# Reading a nanobody interface, one round at a time

The target is a Post-SET domain-containing protein from Actinomycetota: MGTREERIGKNEALFREVNERIREITTYDEDAEFLCECGDATCTEAIHMTLGEYEGLRADPTHFAVIAGHELPDVEQVILQNDRFAVVEKGIGDATKVALETDPRS

The starting binder is a nanobody: EVQLVESGGGLVQAGGSLRLSCVASGITISSAFLAWYRQPPGNERDWVATILRSSTSYADSVKGRFTVSRDNAKNTLYLQMNSLEPEDTATYYCWDFNNEIWGQGTLVTVSS

The target's site combines a helix, from Gly52 to Ala59, with strands bearing His63, Ile79, Leu80 and Phe85. Charged Asp29, Asp60 and Arg84 also belong to it. All structures and outcomes here are computed, not measured.

Numbering is sequential along each chain, without an antibody scheme. Each round mutates the parent, the best binder so far. Mutated residues are always the binder's, and the residues they touch are the target's.

## Round 1

Problem: Ser57 in CDR2 hydrogen-bonds to the backbone of target Glu55. Is S57A predicted to be harmful or helpful?

Solution: Helpful, and it becomes the parent. Ala57 packs against Glu55, while binder Phe33 loses contact with Gly56. A small nonpolar group may suit this spot better than a hydroxyl, which must shed water to bond.

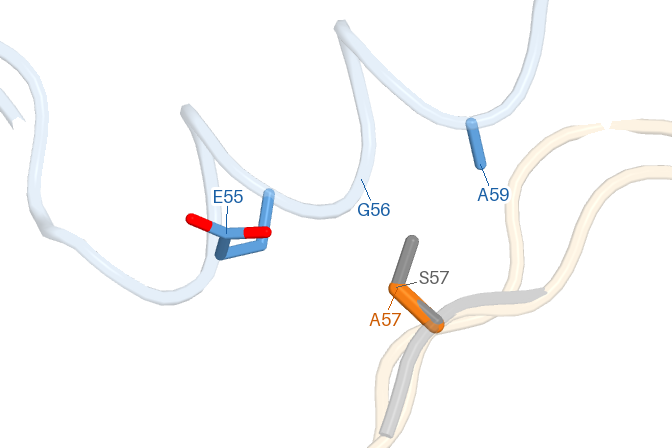
S57A beside target Glu55, Gly56 and Ala59, with the old side chain gray, the new one orange and target residues blue. Here and below, any dashes link polar atoms that lie close in one sampled model; the text follows the consensus of the predictions, so the two can differ.

## Round 2

Problem: Ser30 and Ser31 in CDR1 make no lasting target contact. Does S30E/S31T hurt or help predicted binding?

Solution: It helps, and both mutations are kept. Neither new residue settles against the target, so contacts do not explain the gain.

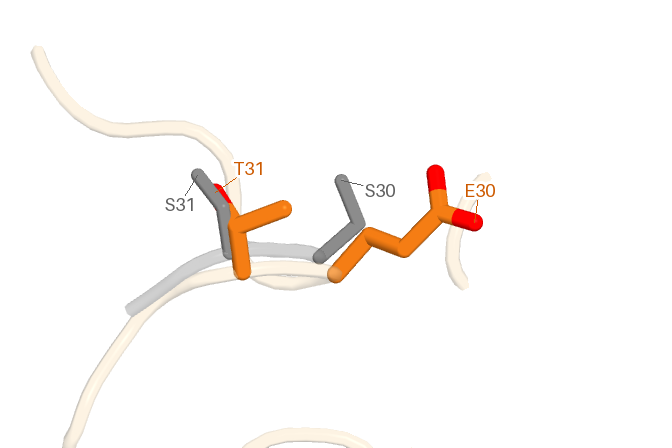
S30E/S31T, with no target residue near enough to draw.

## Round 3

Problem: Leu52 in CDR2 packs against target His63 and Leu80, and Glu100 in CDR3 forms a salt bridge with Arg84. What is the predicted outcome of L52M/E100M?

Solution: A large reduction, so the parent stays. Met52 keeps His63 but trades Leu80 for Val87, and uncharged Met100 loses the bridge. Either change could be responsible.

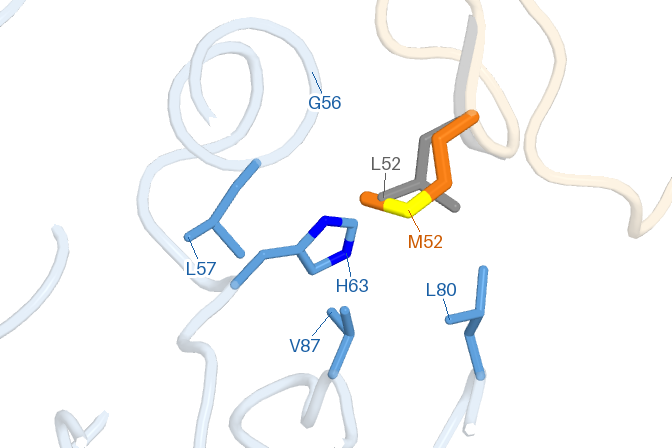
L52M near target His63, Leu80 and Val87.

## Round 4

Problem: Beside Leu52 and its His63 and Leu80 contacts, binder Arg53 rests on Ile79. If the parent acquires L52Y/R53P, which way does predicted binding move?

Solution: Sharply downward, and the pair is dropped. No reliable pose emerges. Tyrosine may be too bulky, or proline may distort the loop.

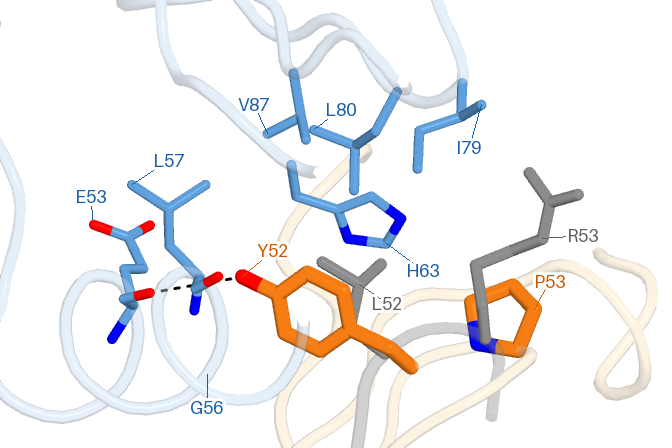
L52Y/R53P near target His63, Ile79 and Leu80.

## Round 5

Problem: The same residues still touch target His63, Leu80 and Ile79. Is L52Y/R53L predicted to strengthen binding?

Solution: No, it fares far worse and is discarded, again without a dependable pose. Proline is absent this time, so suspicion falls on the shared tyrosine, though it is never tested alone.

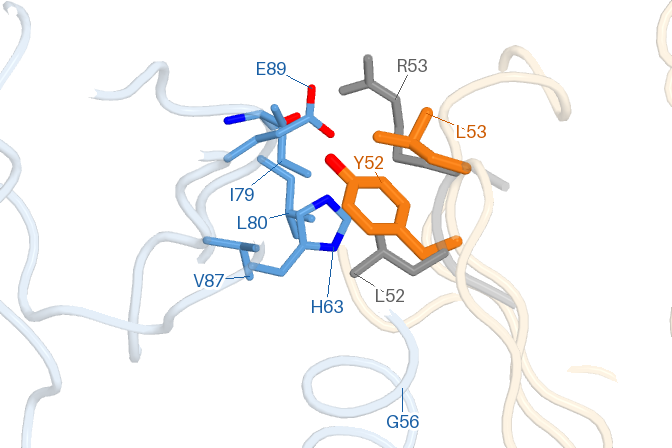
L52Y/R53L laid onto the parent's pose, near target His63, Ile79 and Leu80.

## Round 6

Problem: Phe33 in CDR1 packs against target Glu53, Leu80 and Phe85, and Asn98 in CDR3 touches Leu80. Is F33Y/N98Q harmful or helpful to the modelled complex?

Solution: Roughly neutral, so the parent stands. Tyr33 keeps the ring's contacts and adds a hydrogen bond to the Glu53 backbone, while Gln98 still touches Leu80. These conservative swaps may matter little, or may offset each other.

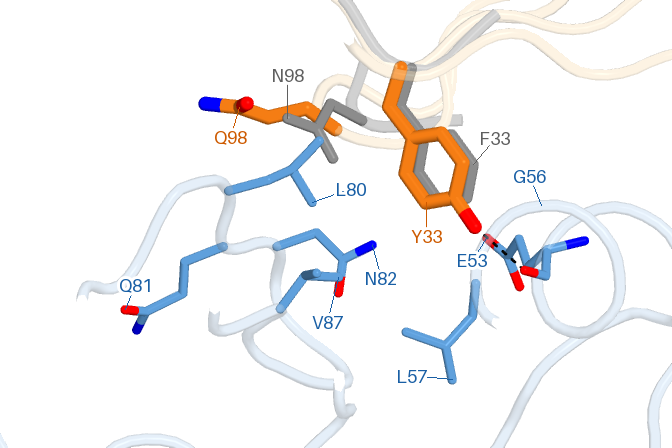
F33Y/N98Q near target Glu53, Leu80 and Asn82.

## Round 7

Problem: Thr31 has no steady partner, and Ala57 lies against target Glu55. Does T31S/A57S hurt or help predicted binding?

Solution: It hurts badly and is set aside. Ser31 stays unengaged, while Ser57 keeps the packing and regains its backbone hydrogen bond. The direction agrees with round 1, but contacts do not explain so large a loss, and position 31 may contribute.

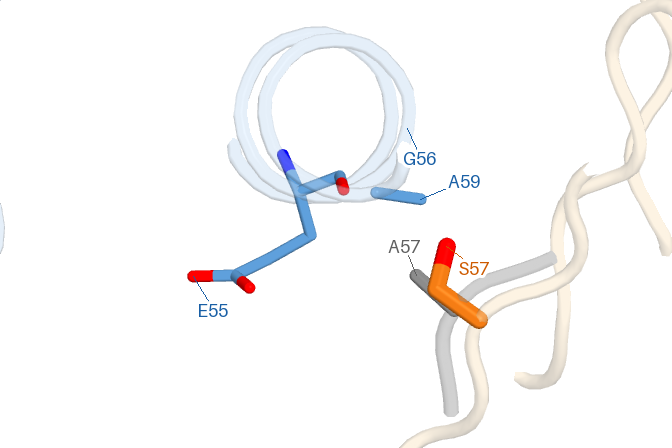
A57S beside target Glu55, Gly56 and Ala59.

## Round 8

Problem: Thr50 in CDR2 hydrogen-bonds to the backbone of target Gly52 and packs on Gly56, while Leu52 meets His63 and Leu80. What outcome is predicted for T50H/L52T?

Solution: A large reduction, and neither is kept. The binder's placement becomes uncertain. Glycines let a partner approach the helix closely, so histidine may crowd it, while threonine may fall short of leucine's contacts.

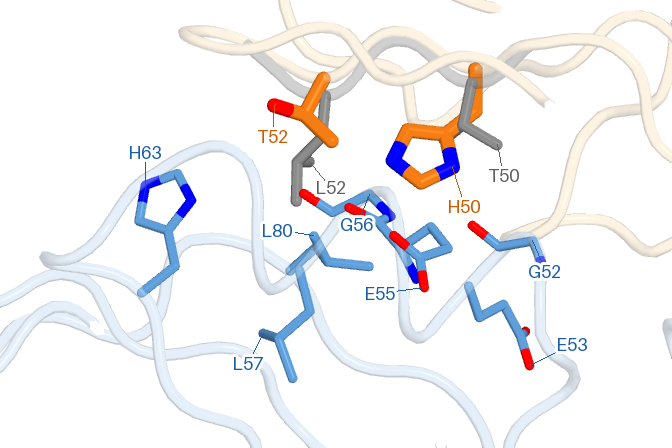
T50H/L52T laid onto the parent's pose, near target Gly52, Gly56, His63 and Leu80.

## Round 9

Problem: Leu52 sits against target His63 and Leu80. With L52N alone, which way does predicted binding move?

Solution: Steeply downward, with no trustworthy pose, so leucine stays. This round isolates position 52. Asparagine is close to leucine in size but polar, which suggests that the patch needs a hydrophobic partner.

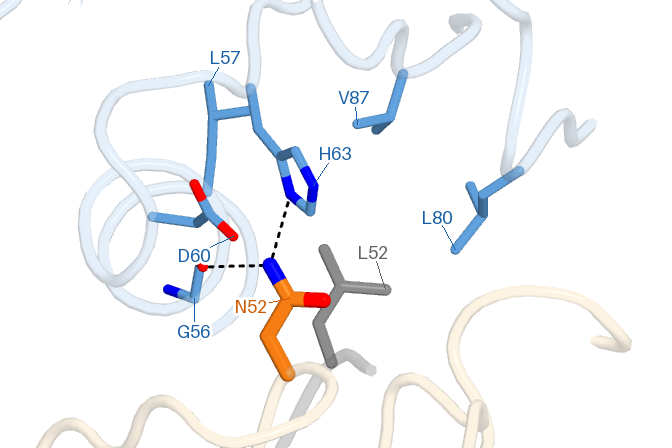
L52N near target Leu57, His63, Leu80 and Val87.

## Round 10

Problem: Leu52 and Asn98 both touch target Leu80, and Leu52 also reaches His63. Is L52A/N98V predicted to strengthen binding?

Solution: No, it is far worse and is dropped. The model finds no convincing placement. Alanine may leave a gap where leucine sat, although Val98 could share the blame.

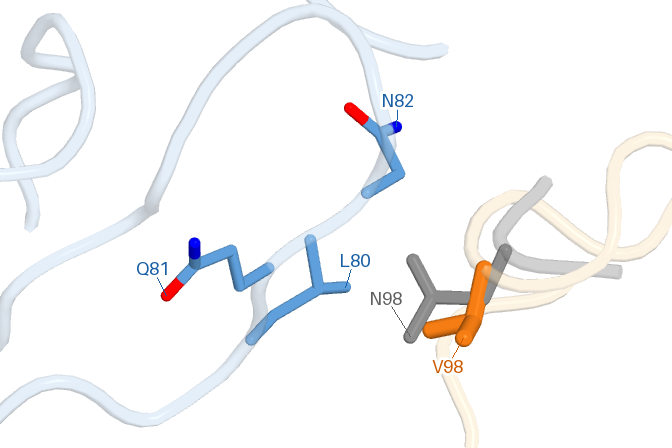
N98V beside target Leu80, Gln81 and Asn82.

## Round 11

Problem: Ser55 in CDR2 touches target Ala59 and hydrogen-bonds to Asp60, while Asn98 rests on Leu80. Is S55D/N98R predicted to be harmful or helpful?

Solution: Very harmful, so the parent remains. Asp55 packs on Ala59 and Asp60, bringing two negative charges together, and Arg98 retains Leu80. Binder Phe33 loses Phe85, and Arg53 loses Ile79. Repulsion is a plausible cause, though not isolated.

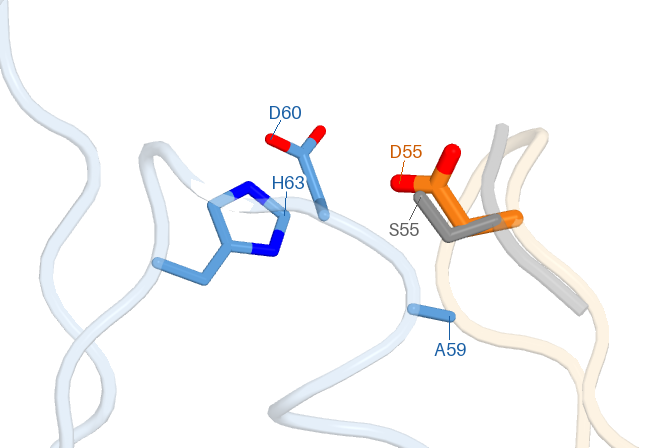
S55D near target Ala59, Asp60 and His63.

## Round 12

Problem: Arg53 lies on target Ile79, and Ser55 meets Ala59 and Asp60. Does R53I/S55Y hurt or help predicted binding?

Solution: It hurts greatly and is not kept. Without a reliable pose we can only guess that a rigid ring at 55 or a branched chain at 53 fits poorly.

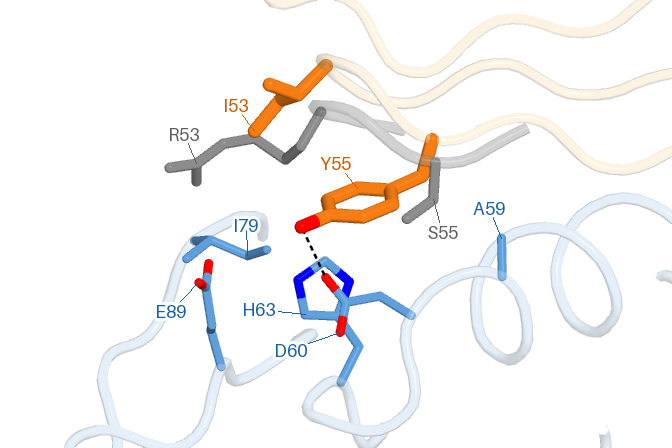
R53I/S55Y near target Ala59, Asp60, His63 and Ile79.

## Round 13

Problem: Ser54 in CDR2 has no steady contact, while Ser55 touches target Ala59 and bonds to Asp60. What is the predicted outcome of S54G/S55K?

Solution: An improvement, giving a new parent. Lys55 packs on Ala59 and Asp60 and forms a salt bridge with the latter. Binder Asn98 gains a hydrogen bond to the Gln81 backbone. Charge pairing fits the contrast with round 11, but Gly54, still without a partner, may also help the loop turn.

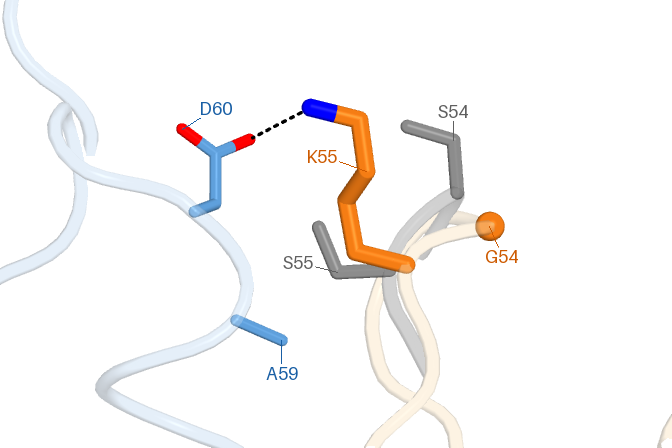
S54G/S55K beside target Ala59 and Asp60.

## Round 14

Problem: Arg53 now packs against target His63 and Ile79. If the parent acquires R53A, which way does predicted binding move?

Solution: Hardly at all, and arginine stays. Ala53 only grazes His63, and binder Leu52 loses its own contact there. The long side chain apparently contributes little, so a contact need not be an anchor.

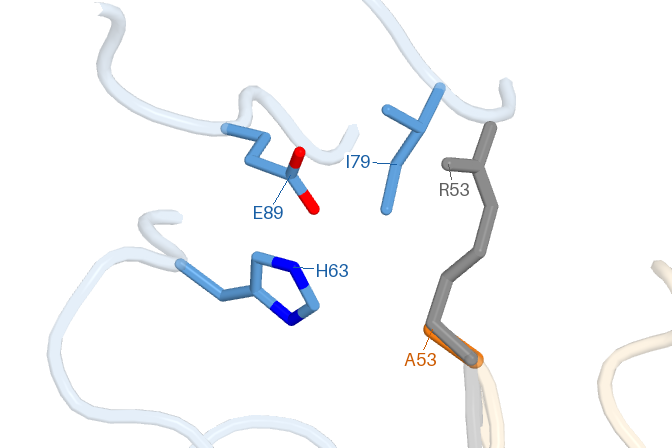
R53A near target His63, Ile79 and Glu89.

## Round 15

Problem: Phe33 spans target Glu53, Leu80 and Phe85, and Ala57 touches Glu55. Is F33V/A57L predicted to strengthen binding?

Solution: No, it does far worse and is discarded, with no credible pose. Valine may be too short to replace the ring, or leucine too large beside the helix.

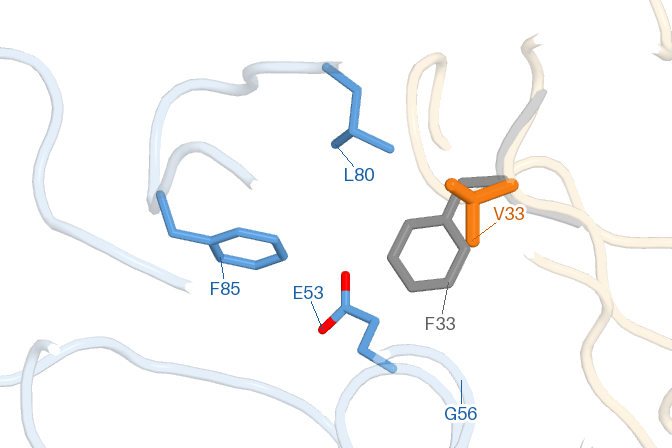
F33V laid onto the parent's pose, near target Glu53, Leu80 and Phe85.

## Round 16

Problem: Phe33 has those same partners, while the binder's Ala59 in CDR2 has no steady one. Is F33A/A59L predicted to be harmful or helpful?

Solution: Very harmful, and the parent is unchanged. The pose is again unresolved. Both pairs that remove the ring fare badly, suggesting that it fills important space, though each carries another mutation.

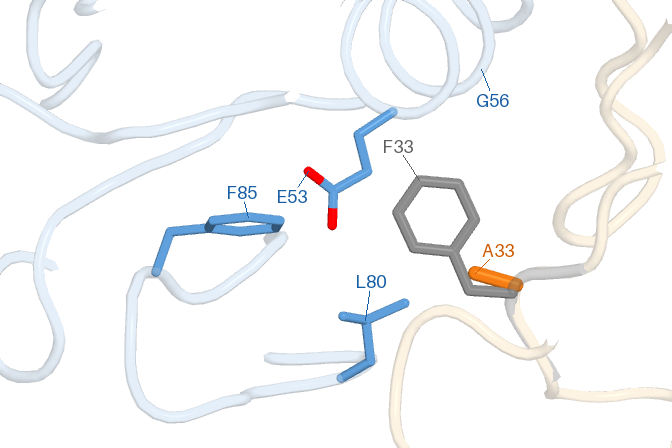
F33A laid onto the parent's pose, near target Glu53, Leu80 and Phe85.

## Round 17

Problem: Phe33 packs on target Glu53, Leu80 and Phe85, and Thr56 in CDR2 just brushes Ala59. Does F33Y/T56I hurt or help predicted binding?

Solution: It helps, and both are kept. Tyr33 preserves the packing and hydrogen-bonds to the Glu53 backbone. Ile56 still only brushes Ala59, and binder Leu52 loses His63. The new bond may contribute, but it also appeared in neutral round 6, so neither mutation earns sole credit.

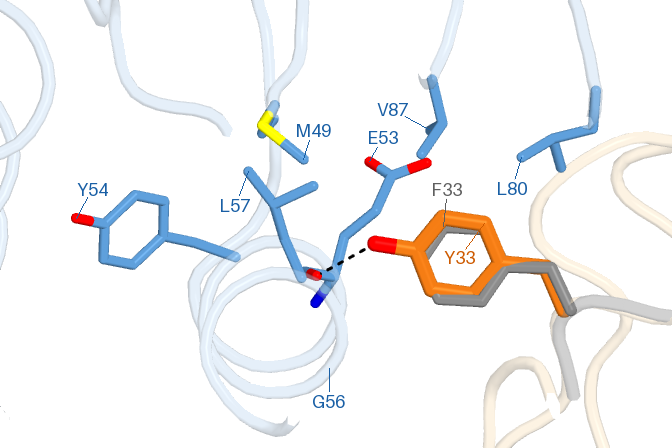
F33Y near target Glu53, Gly56, Leu57 and Leu80.

## What the target wants

Round 17 gives the best design overall: EVQLVESGGGLVQAGGSLRLSCVASGITIETAYLAWYRQPPGNERDWVATILRGKIAYADSVKGRFTVSRDNAKNTLYLQMNSLEPEDTATYYCWDFNNEIWGQGTLVTVSS

It carries S30E/S31T/F33Y/S54G/S55K/T56I/S57A, has a confidently modelled interface, and is predicted to bind far better than the start.

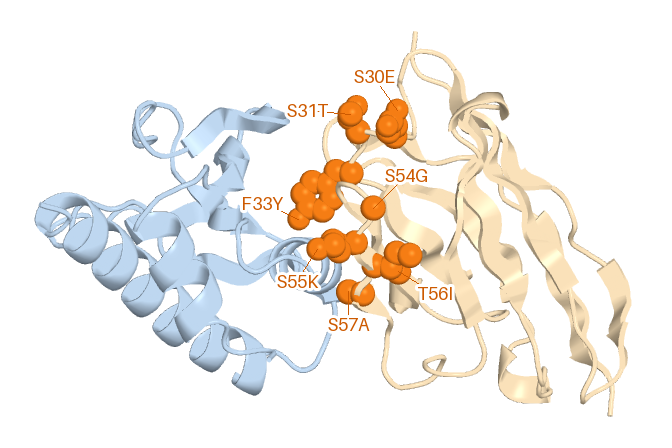
The final complex, target pale blue and binder pale orange, with side chains that differ from the start as orange spheres.

The predictions favor an aromatic ring at binder position 33 against target Glu53, Leu80 and Phe85, small residues at 50 and 57 along the helix, and a positive charge at 55 facing Asp60. They favor leucine at 52, although it is not among the final model's main contacts: every variant replacing it fares far worse. Position 53 tolerates alanine.

Other binder contacts are never tested alone. Framework Tyr37 hydrogen-bonds to target Asp29, Trp47 and Phe97 cover the helix, Asn98 meets Leu80 and Asn82, and Glu100 pairs with Arg84.

The predictions argue most directly against a polar replacement for Leu52. Less certainly, because the evidence comes from paired mutations, they disfavor removing the ring at 33, adding bulk at 50 or 57, placing an acid beside target Asp60, and giving up the salt bridge to Arg84.